Designing a minibinder against ribonuclease VapC

A tryptophan stands out on one helix of the bacterial ribonuclease VapC, our target, in an aromatic patch bordered by charged residues. Our binder has 65 residues and two helices. Every structure and binding outcome here is computed, and none has been measured.

Target: MRAVIDTNILIDYLAGVQAARDELTRHAGASISAITWMEVLVGAADEPETERLRWFLSGFQRIPIDDAVAELAVEIRRKNRMRLPDAIIWASARSIGGLLVTRNTKDFPPEDPGVRVPYALPGGDSQ

Starting binder: SDREEIERLERIVLAKLRVLVRAASRDFEAKRAAGGEAARRARRTLQVYEFLLDYYRAELDRLLQ

This is the structural model for those sequences.
């Protein structure tokens, strides 16, 4: 089962969180949603940082928002009362039969077999 | 071919990344004590290059089996 890495895991890694580094090491060939790709890039302060983050993101397979992902996201949003960006992230994982790796237990139920919550940070899952 | 990709990874990609990691590490160490946004940005840069170095080392290992 291929891993689909949520934005918060990548942000933790970029902040030097060891648990995020360990988690990324577990998942060779991991994928990211187009939402996660965009969320990481909008955090860049300038064009040189944007180019470095593009190179970083090239280490993952980006899942496009095609018709299949879009239809799944509509279903997920309706059934789970979540914001559309999160629904697209989860739909992206489901579209490839993948495991969603995230710290966000507020939006993604940890009991779902397609959701992996690999660690917690002090102060909960903020950011 | 696999042989051409192995040579490119070793000679070009990994060699470049080792230099980038070394420079980013020195930059972060110089900024660590002061903290703030400069230290955070230096850390992010180091984290990016360390990830890429590990990524391409793993890709090379796959090709070499």
């Amino acid at each position: 089962m291929r891993a689909v890495i949520d934005t918060n895991i990548l942000i933790d890694y970029l902040a030097g969180v060891q648990a995020a580094r360990d988690e990324l090491t577990r998942h060779a060939g991991a994928s990211i949603s187009a939402i996660t790709w965009m969320e990481v890039l909008v955090g860049a302060a300038d064009e040189p940082e944007t180019e470095r983050l593009r190179w970083f993101l090239s280490g993952f397979q980006r899942i496009p928002i095609d018709d299949a992902v879009a239809e799944l996201a509509v279903e997920i949003r309706r059934k789970n009362r979540m914001r559309l960006p999160d629904a697209i992230i989860w739909a992206s994982a489901r579209s490839i039969g993948g495991l969603l790796v995230t710290r966000n237990t507020k939006d993604f139920p940890p009991e779902d077999p397609g959701v992996r919550v690999p660690y917690a940070l002090p102060g909960g899952d903020s950011q | 071919s696999d042989r051409e990709e192995i040579e490119r990874l070793e000679r070009i990609v990994l060699a470049k990344l080792r230099v980038l990691v070394r420079a980013a590490s020195r930059d972060f160490e110089a900024k660590r004590a002061a903290g703030g946004e400069a230290a955070r940005r230096a850390r992010r840069t180091l984290q990016v290059y360390e990830f890429l170095l590990d990524y391409y080392r793993a890709e090379l290992d796959r090709l070499l089996q």

The binder's second helix lays Val48, Phe51 and Leu52 across target Tyr13, Trp55, Phe56 and Phe60, flanked by salt bridges to target Arg21 and Glu49. Each candidate mutates the current lead, initially this binder, and is compared with it.

Problem: Do Arg41Tyr and Phe51Gly damage the interface?

Solution: Yes, predicted binding suffers greatly, and no reliable pose emerges. Binder Arg41 only grazes the target, but Phe51 nestles against target Tyr13, Phe56, Gly59 and Phe60. Removing that ring probably leaves the hydrophobic patch uncovered.

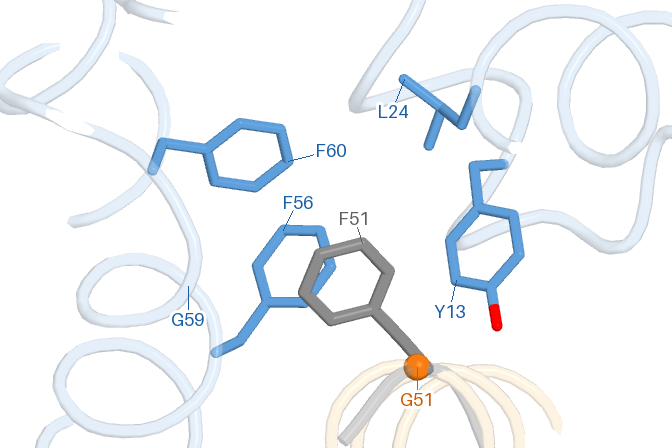
Phe51Gly is overlaid on the earlier pose near target Tyr13, Phe56 and Phe60, with old side chains gray, new orange and target residues blue. In every panel, a dashed line is a polar contact in that particular model; the discussion ignores those that don't recur across predictions.

Problem: Would you expect Val48Tyr and Tyr55Thr to loosen the binder's hold?

Solution: Yes, the modelled hold loosens sharply, leaving the placement uncertain. Binder Val48 fits against target Arg52 and Phe56, where tyrosine may be too bulky, while threonine may fall short of target Gly59.

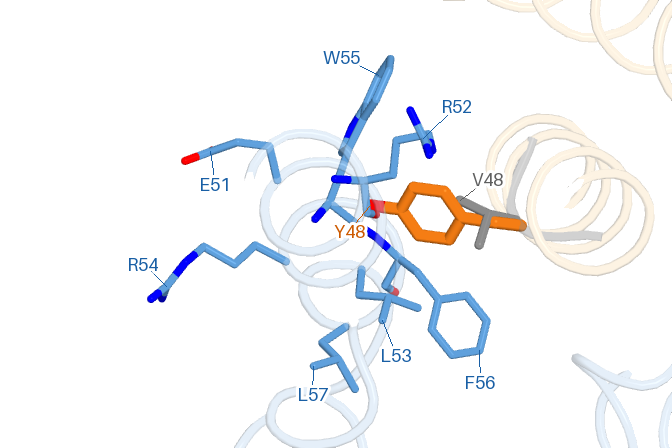
Val48Tyr is overlaid on the earlier pose near target Arg52, Trp55 and Phe56.

Problem: What happens if we go with Arg44Lys and Glu50Gln?

Solution: Predicted binding improves, and this becomes the current lead. Binder Lys44 keeps the salt bridge to target Glu49 and adds packing against it and Leu53. That may outweigh losing position 50's salt bridge to target Arg21 and binder Thr45's hydrogen bond, though neither mutation is tested alone.

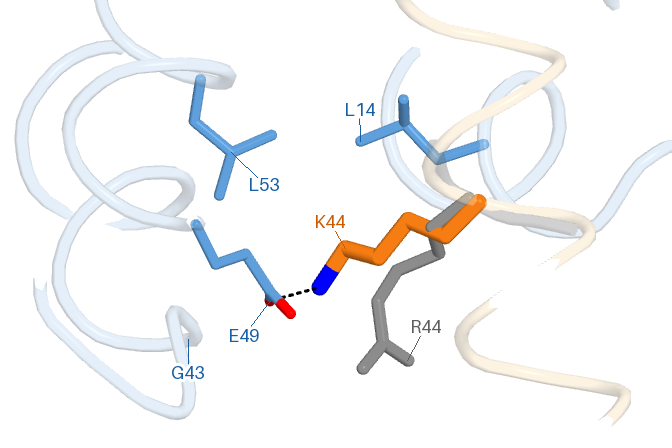
Arg44Lys appears with target Leu14, Glu49 and Leu53.

Problem: If we introduce Val48Glu and Leu52Ser, should the binder improve?

Solution: No, expect a steep decline, with no dependable pose. Both original side chains touch target Phe56, and burying a charge and a hydroxyl there would probably cost favorable interactions with water.

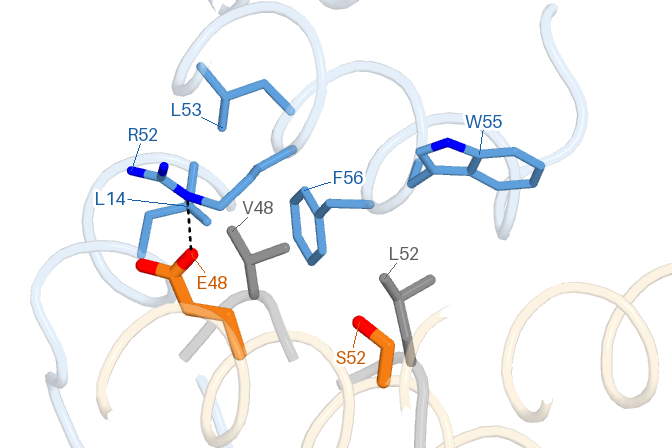
Val48Glu and Leu52Ser appear with target Arg52, Trp55 and Phe56.

Problem: Can you tell whether Asp54Tyr and Tyr55Leu harm the interface?

Solution: Yes, computed binding suffers badly. Binder position 54 trades its salt bridge with target Arg21 for packing against Thr25, while binder Leu55 still meets target Gly59. The lost charge pair may matter, as may thinner packing by binder Phe51 and Leu52, despite hydrogen bonds gained elsewhere.

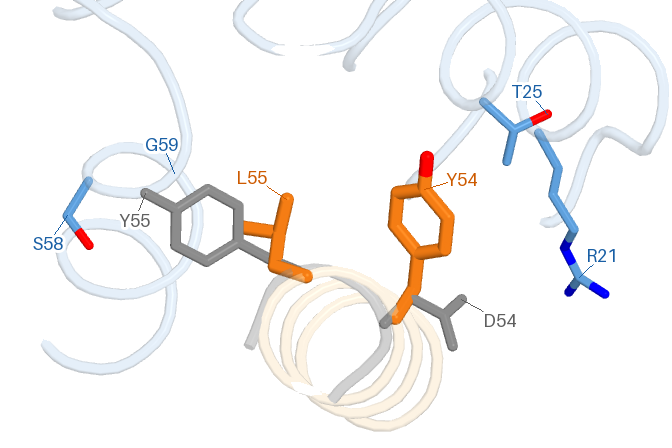
Asp54Tyr and Tyr55Leu appear with target Arg21, Thr25 and Gly59.

Problem: Would Gln47Ala and Leu52Gly weaken the grip?

Solution: No, the predicted grip tightens, and both carry forward. Binder Ala47 keeps its backbone hydrogen bond to target Tyr13 and still touches Leu14, while binder Gly52 gives up most packing against target Trp55 and Phe56. Smaller residues perhaps let the helix settle differently: binder Arg41 and Arg43 gain packing, and Thr45 regains its hydrogen bond to target Arg52.

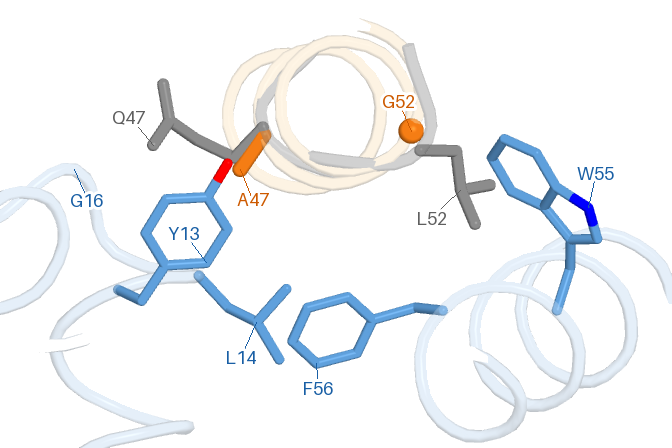
Gln47Ala and Leu52Gly appear with target Tyr13, Leu14 and Trp55.

Problem: What becomes of binding with Gln50Trp and Phe51Met?

Solution: It is predicted to get much weaker, with no trustworthy pose. Flexible methionine may poorly replace a flat ring among the target's aromatics, and tryptophan may crowd target Arg21.

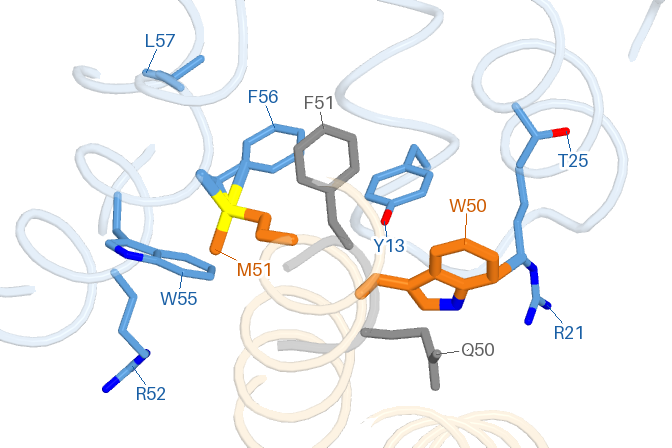
Phe51Met and Gln50Trp appear with target Tyr13, Arg21 and Phe56.

Problem: Should we expect Ala47Val and Gln50Tyr to help?

Solution: No, expect a large decline and an unresolved placement. Binder Ala47 lies against target Tyr13 and Leu14, where branched valine may not fit, though the new ring near target Arg21 could also be responsible.

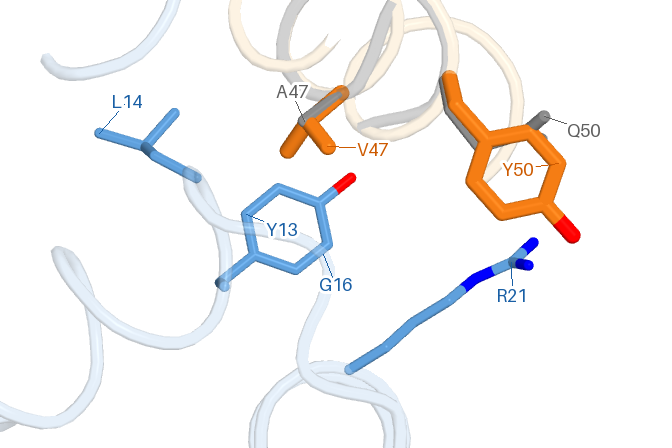
Ala47Val and Gln50Tyr are overlaid on the earlier pose near target Tyr13, Leu14 and Arg21.

Problem: Do Tyr49Ile and Phe51Val hurt the interface?

Solution: Yes, predicted binding falls heavily, without a convincing pose. Binder Tyr49 rests against target Arg52 and Trp55, and binder Phe51 fills the aromatic patch. Shorter, branched replacements probably cover less surface.

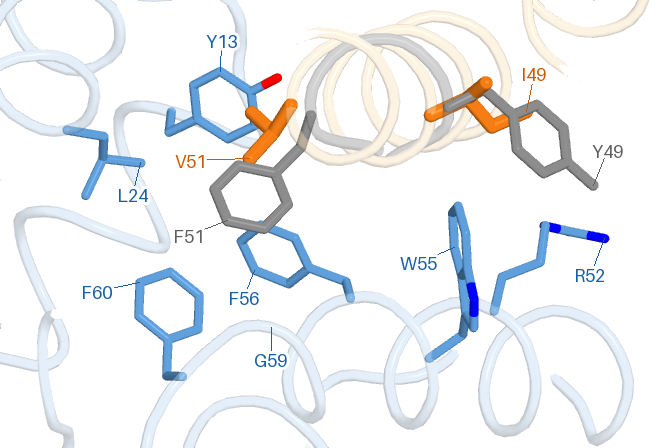
Phe51Val and Tyr49Ile are overlaid on the earlier pose near target Tyr13, Trp55 and Phe56.

Problem: Would you expect Tyr49Lys and Gln50Asp to loosen the hold?

Solution: Yes, it loosens drastically in the model, and the new contacts are uncertain. Lysine would replace a ring with positive charge beside target Arg52, while aspartate may be too short to pair well with target Arg21.

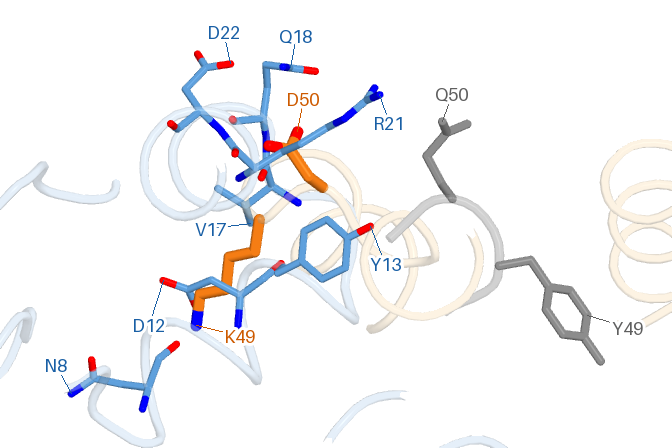
Gln50Asp and Tyr49Lys are overlaid on the earlier pose, with target Tyr13 and Arg21 drawn.

Problem: What happens with Arg41Glu and Gln50Phe?

Solution: Computed binding gets far weaker. In the current lead, binder Arg41 forms a salt bridge with target Glu49, and glutamate puts like charges together, suggesting repulsion. Binder Phe50 still touches target Arg21, but binder Lys44 and Tyr55 lose packing.

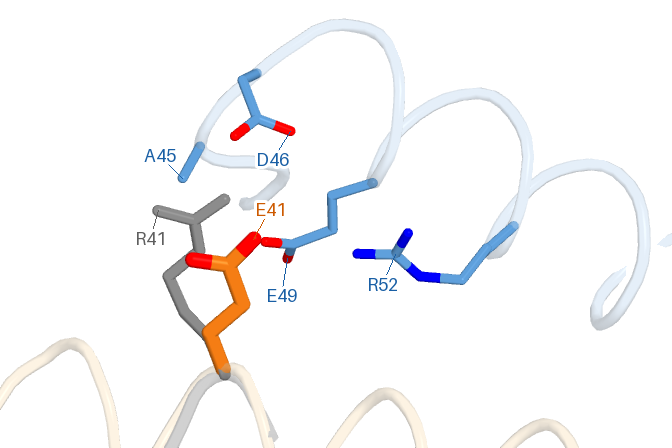
Arg41Glu appears with target Ala45, Asp46 and Glu49.

Problem: If we introduce Arg43Ser and Gln50Asp, should binding improve?

Solution: No, expect a severe drop, with no settled pose. Binder Arg43 lies along target Ala15 and Gly16, which serine probably cannot reach. Aspartate, a weaker helix former than glutamine, may contribute.

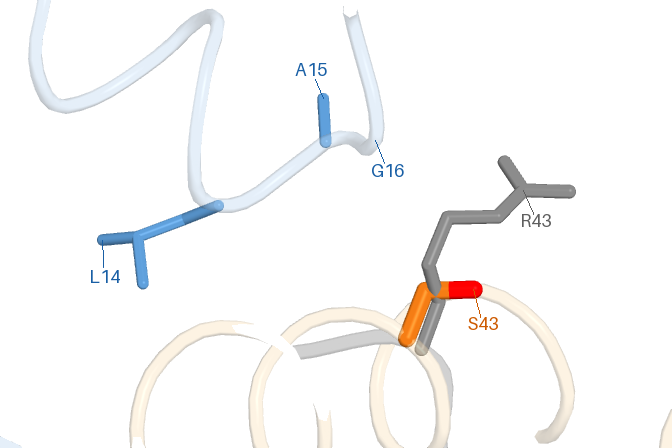
Arg43Ser is overlaid on the earlier pose near target Leu14, Ala15 and Gly16.

Problem: Can you tell whether Arg41His and Phe51Ile damage binding?

Solution: Yes, modelled binding suffers greatly, and no placement is credible. Histidine probably forfeits the salt bridge to target Glu49, and isoleucine, though hydrophobic, lacks the flat face that meets target Tyr13, Phe56 and Phe60.

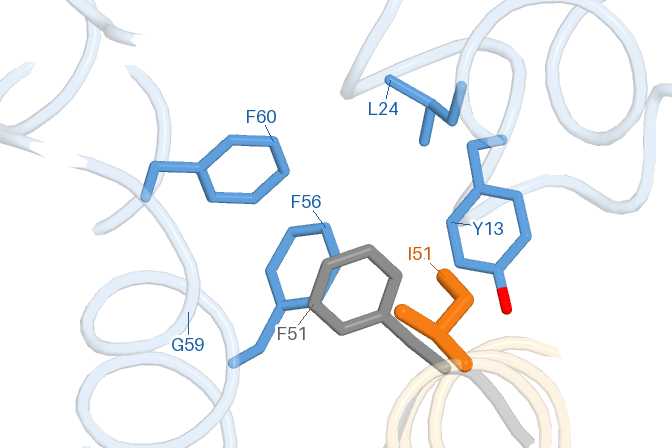
Phe51Ile is overlaid on the earlier pose near target Tyr13, Phe56 and Phe60.

Problem: Would Lys44Arg and Gly52Val slacken the grip?

Solution: No, the predicted grip is about unchanged, so the current lead stays. Binder Arg44 keeps the salt bridge to target Glu49 but loses Leu53. Binder Val52 and Leu20 gain contact with target Trp55 as binder Val48 loses it, perhaps an even trade.

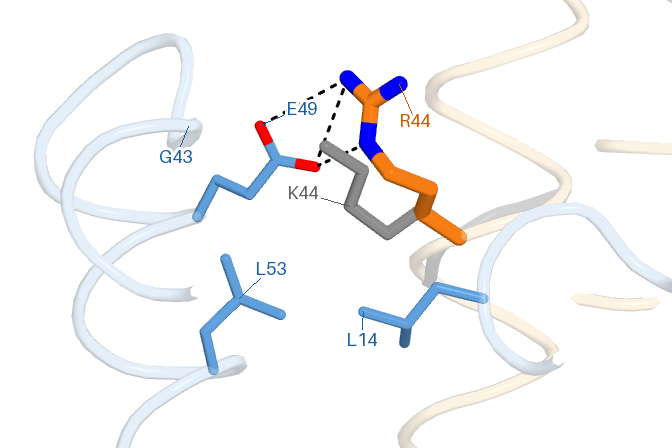
Lys44Arg appears with target Leu14, Glu49 and Leu53.

Problem: What happens if we go with Ala15Pro and Lys44Arg?

Solution: Predicted binding improves, and both enter the current lead. Binder position 15, in the first helix, has no consistent target contact before or after. Binder Arg44 keeps its salt bridge with less packing, and Arg41 leaves target Ala45 and nears the like charge of target Arg52. These contacts do not explain the gain, though proline might reshape the first helix.

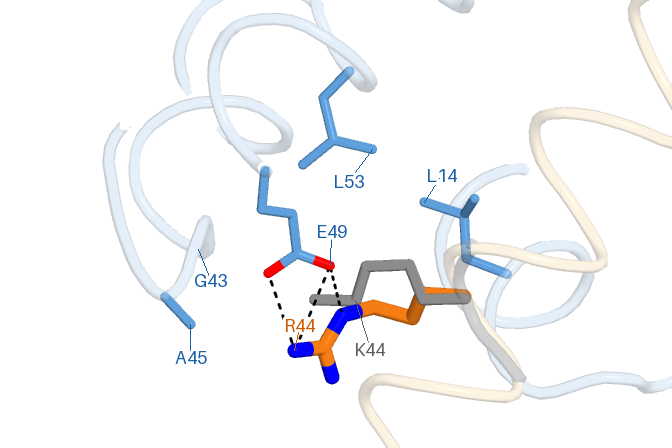
Lys44Arg appears with target Leu14, Ala45, Glu49 and Leu53.

Problem: Should Gln50Glu and Tyr56His improve the binder?

Solution: No, expect no meaningful change, and the current lead stands. Binder Glu50 restores the salt bridge to target Arg21, but solvent may blunt its value. Binder position 56 only brushes target Trp55 either way.

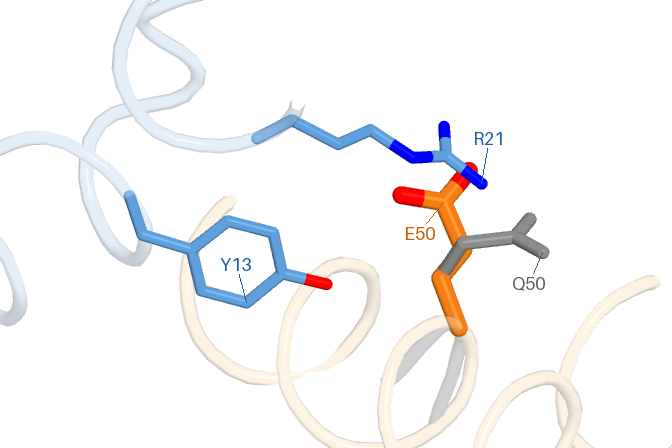
Gln50Glu appears with target Tyr13 and Arg21.

Problem: Do Thr45Trp and Gln50Trp damage the interface?

Solution: Yes, predicted binding suffers badly. Binder Trp45 touches target Pro48 and Arg52 but loses threonine's hydrogen bond, while binder Trp50 stays against target Arg21. Binder Arg41 and Tyr49 gain polar contacts, so the cause is unclear, though bulk may be costly.

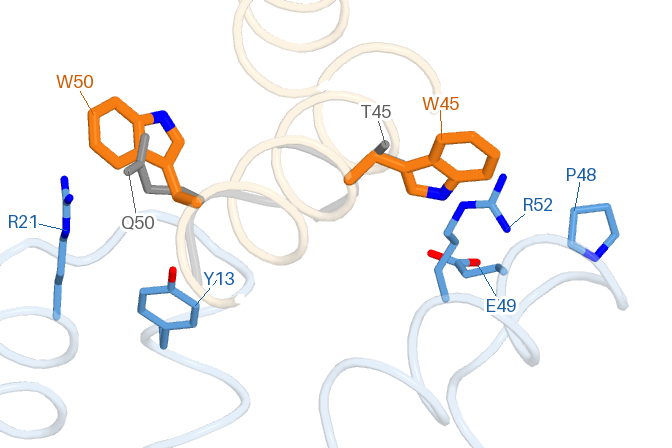
Thr45Trp and Gln50Trp appear with target Arg21, Pro48 and Arg52.

The best design carries Ala15Pro, Gln47Ala, Glu50Gln and Leu52Gly, and is predicted to bind far better than the start: SDREEIERLERIVLPKLRVLVRAASRDFEAKRAAGGEAARRARRTLAVYQFGLDYYRAELDRLLQ

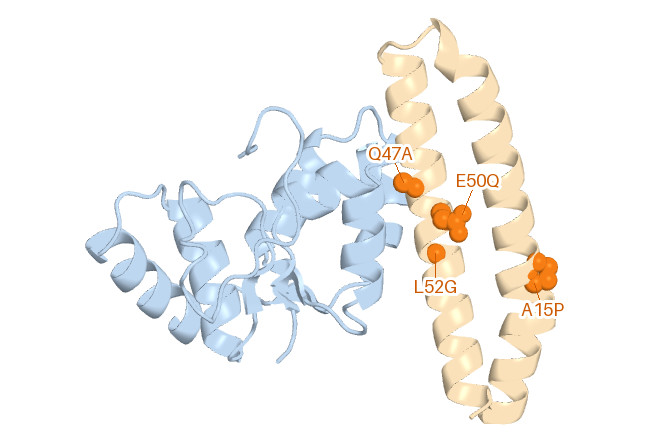
The final complex shows the target in pale blue, the binder in pale orange and side chains differing from the start as orange spheres.

What does this target want? Because mutations come in pairs, each preference is an inference. The predictions favor a hydrophobic center on the binder's second helix: Phe51 against target Tyr13, Leu24, Phe56 and Phe60, with compact binder Val48 and aromatic Tyr49 against target Arg52 and Trp55. Alanine suits binder position 47, and position 52 accepts glycine or valine.

Around that center, they favor arginine at binder positions 41 and 43, arginine or lysine at 44 facing target Glu49, and threonine at 45 bonding to target Arg52. Binder Asp54 and glutamine or glutamate at 50 suit target Arg21, while binder Tyr55 covers target Gly59. They disfavor replacing the binder's rings at 49 and 51, bulk or charge at 48, negative charge at 41, tryptophan at 45, and aromatics or aspartate at 50.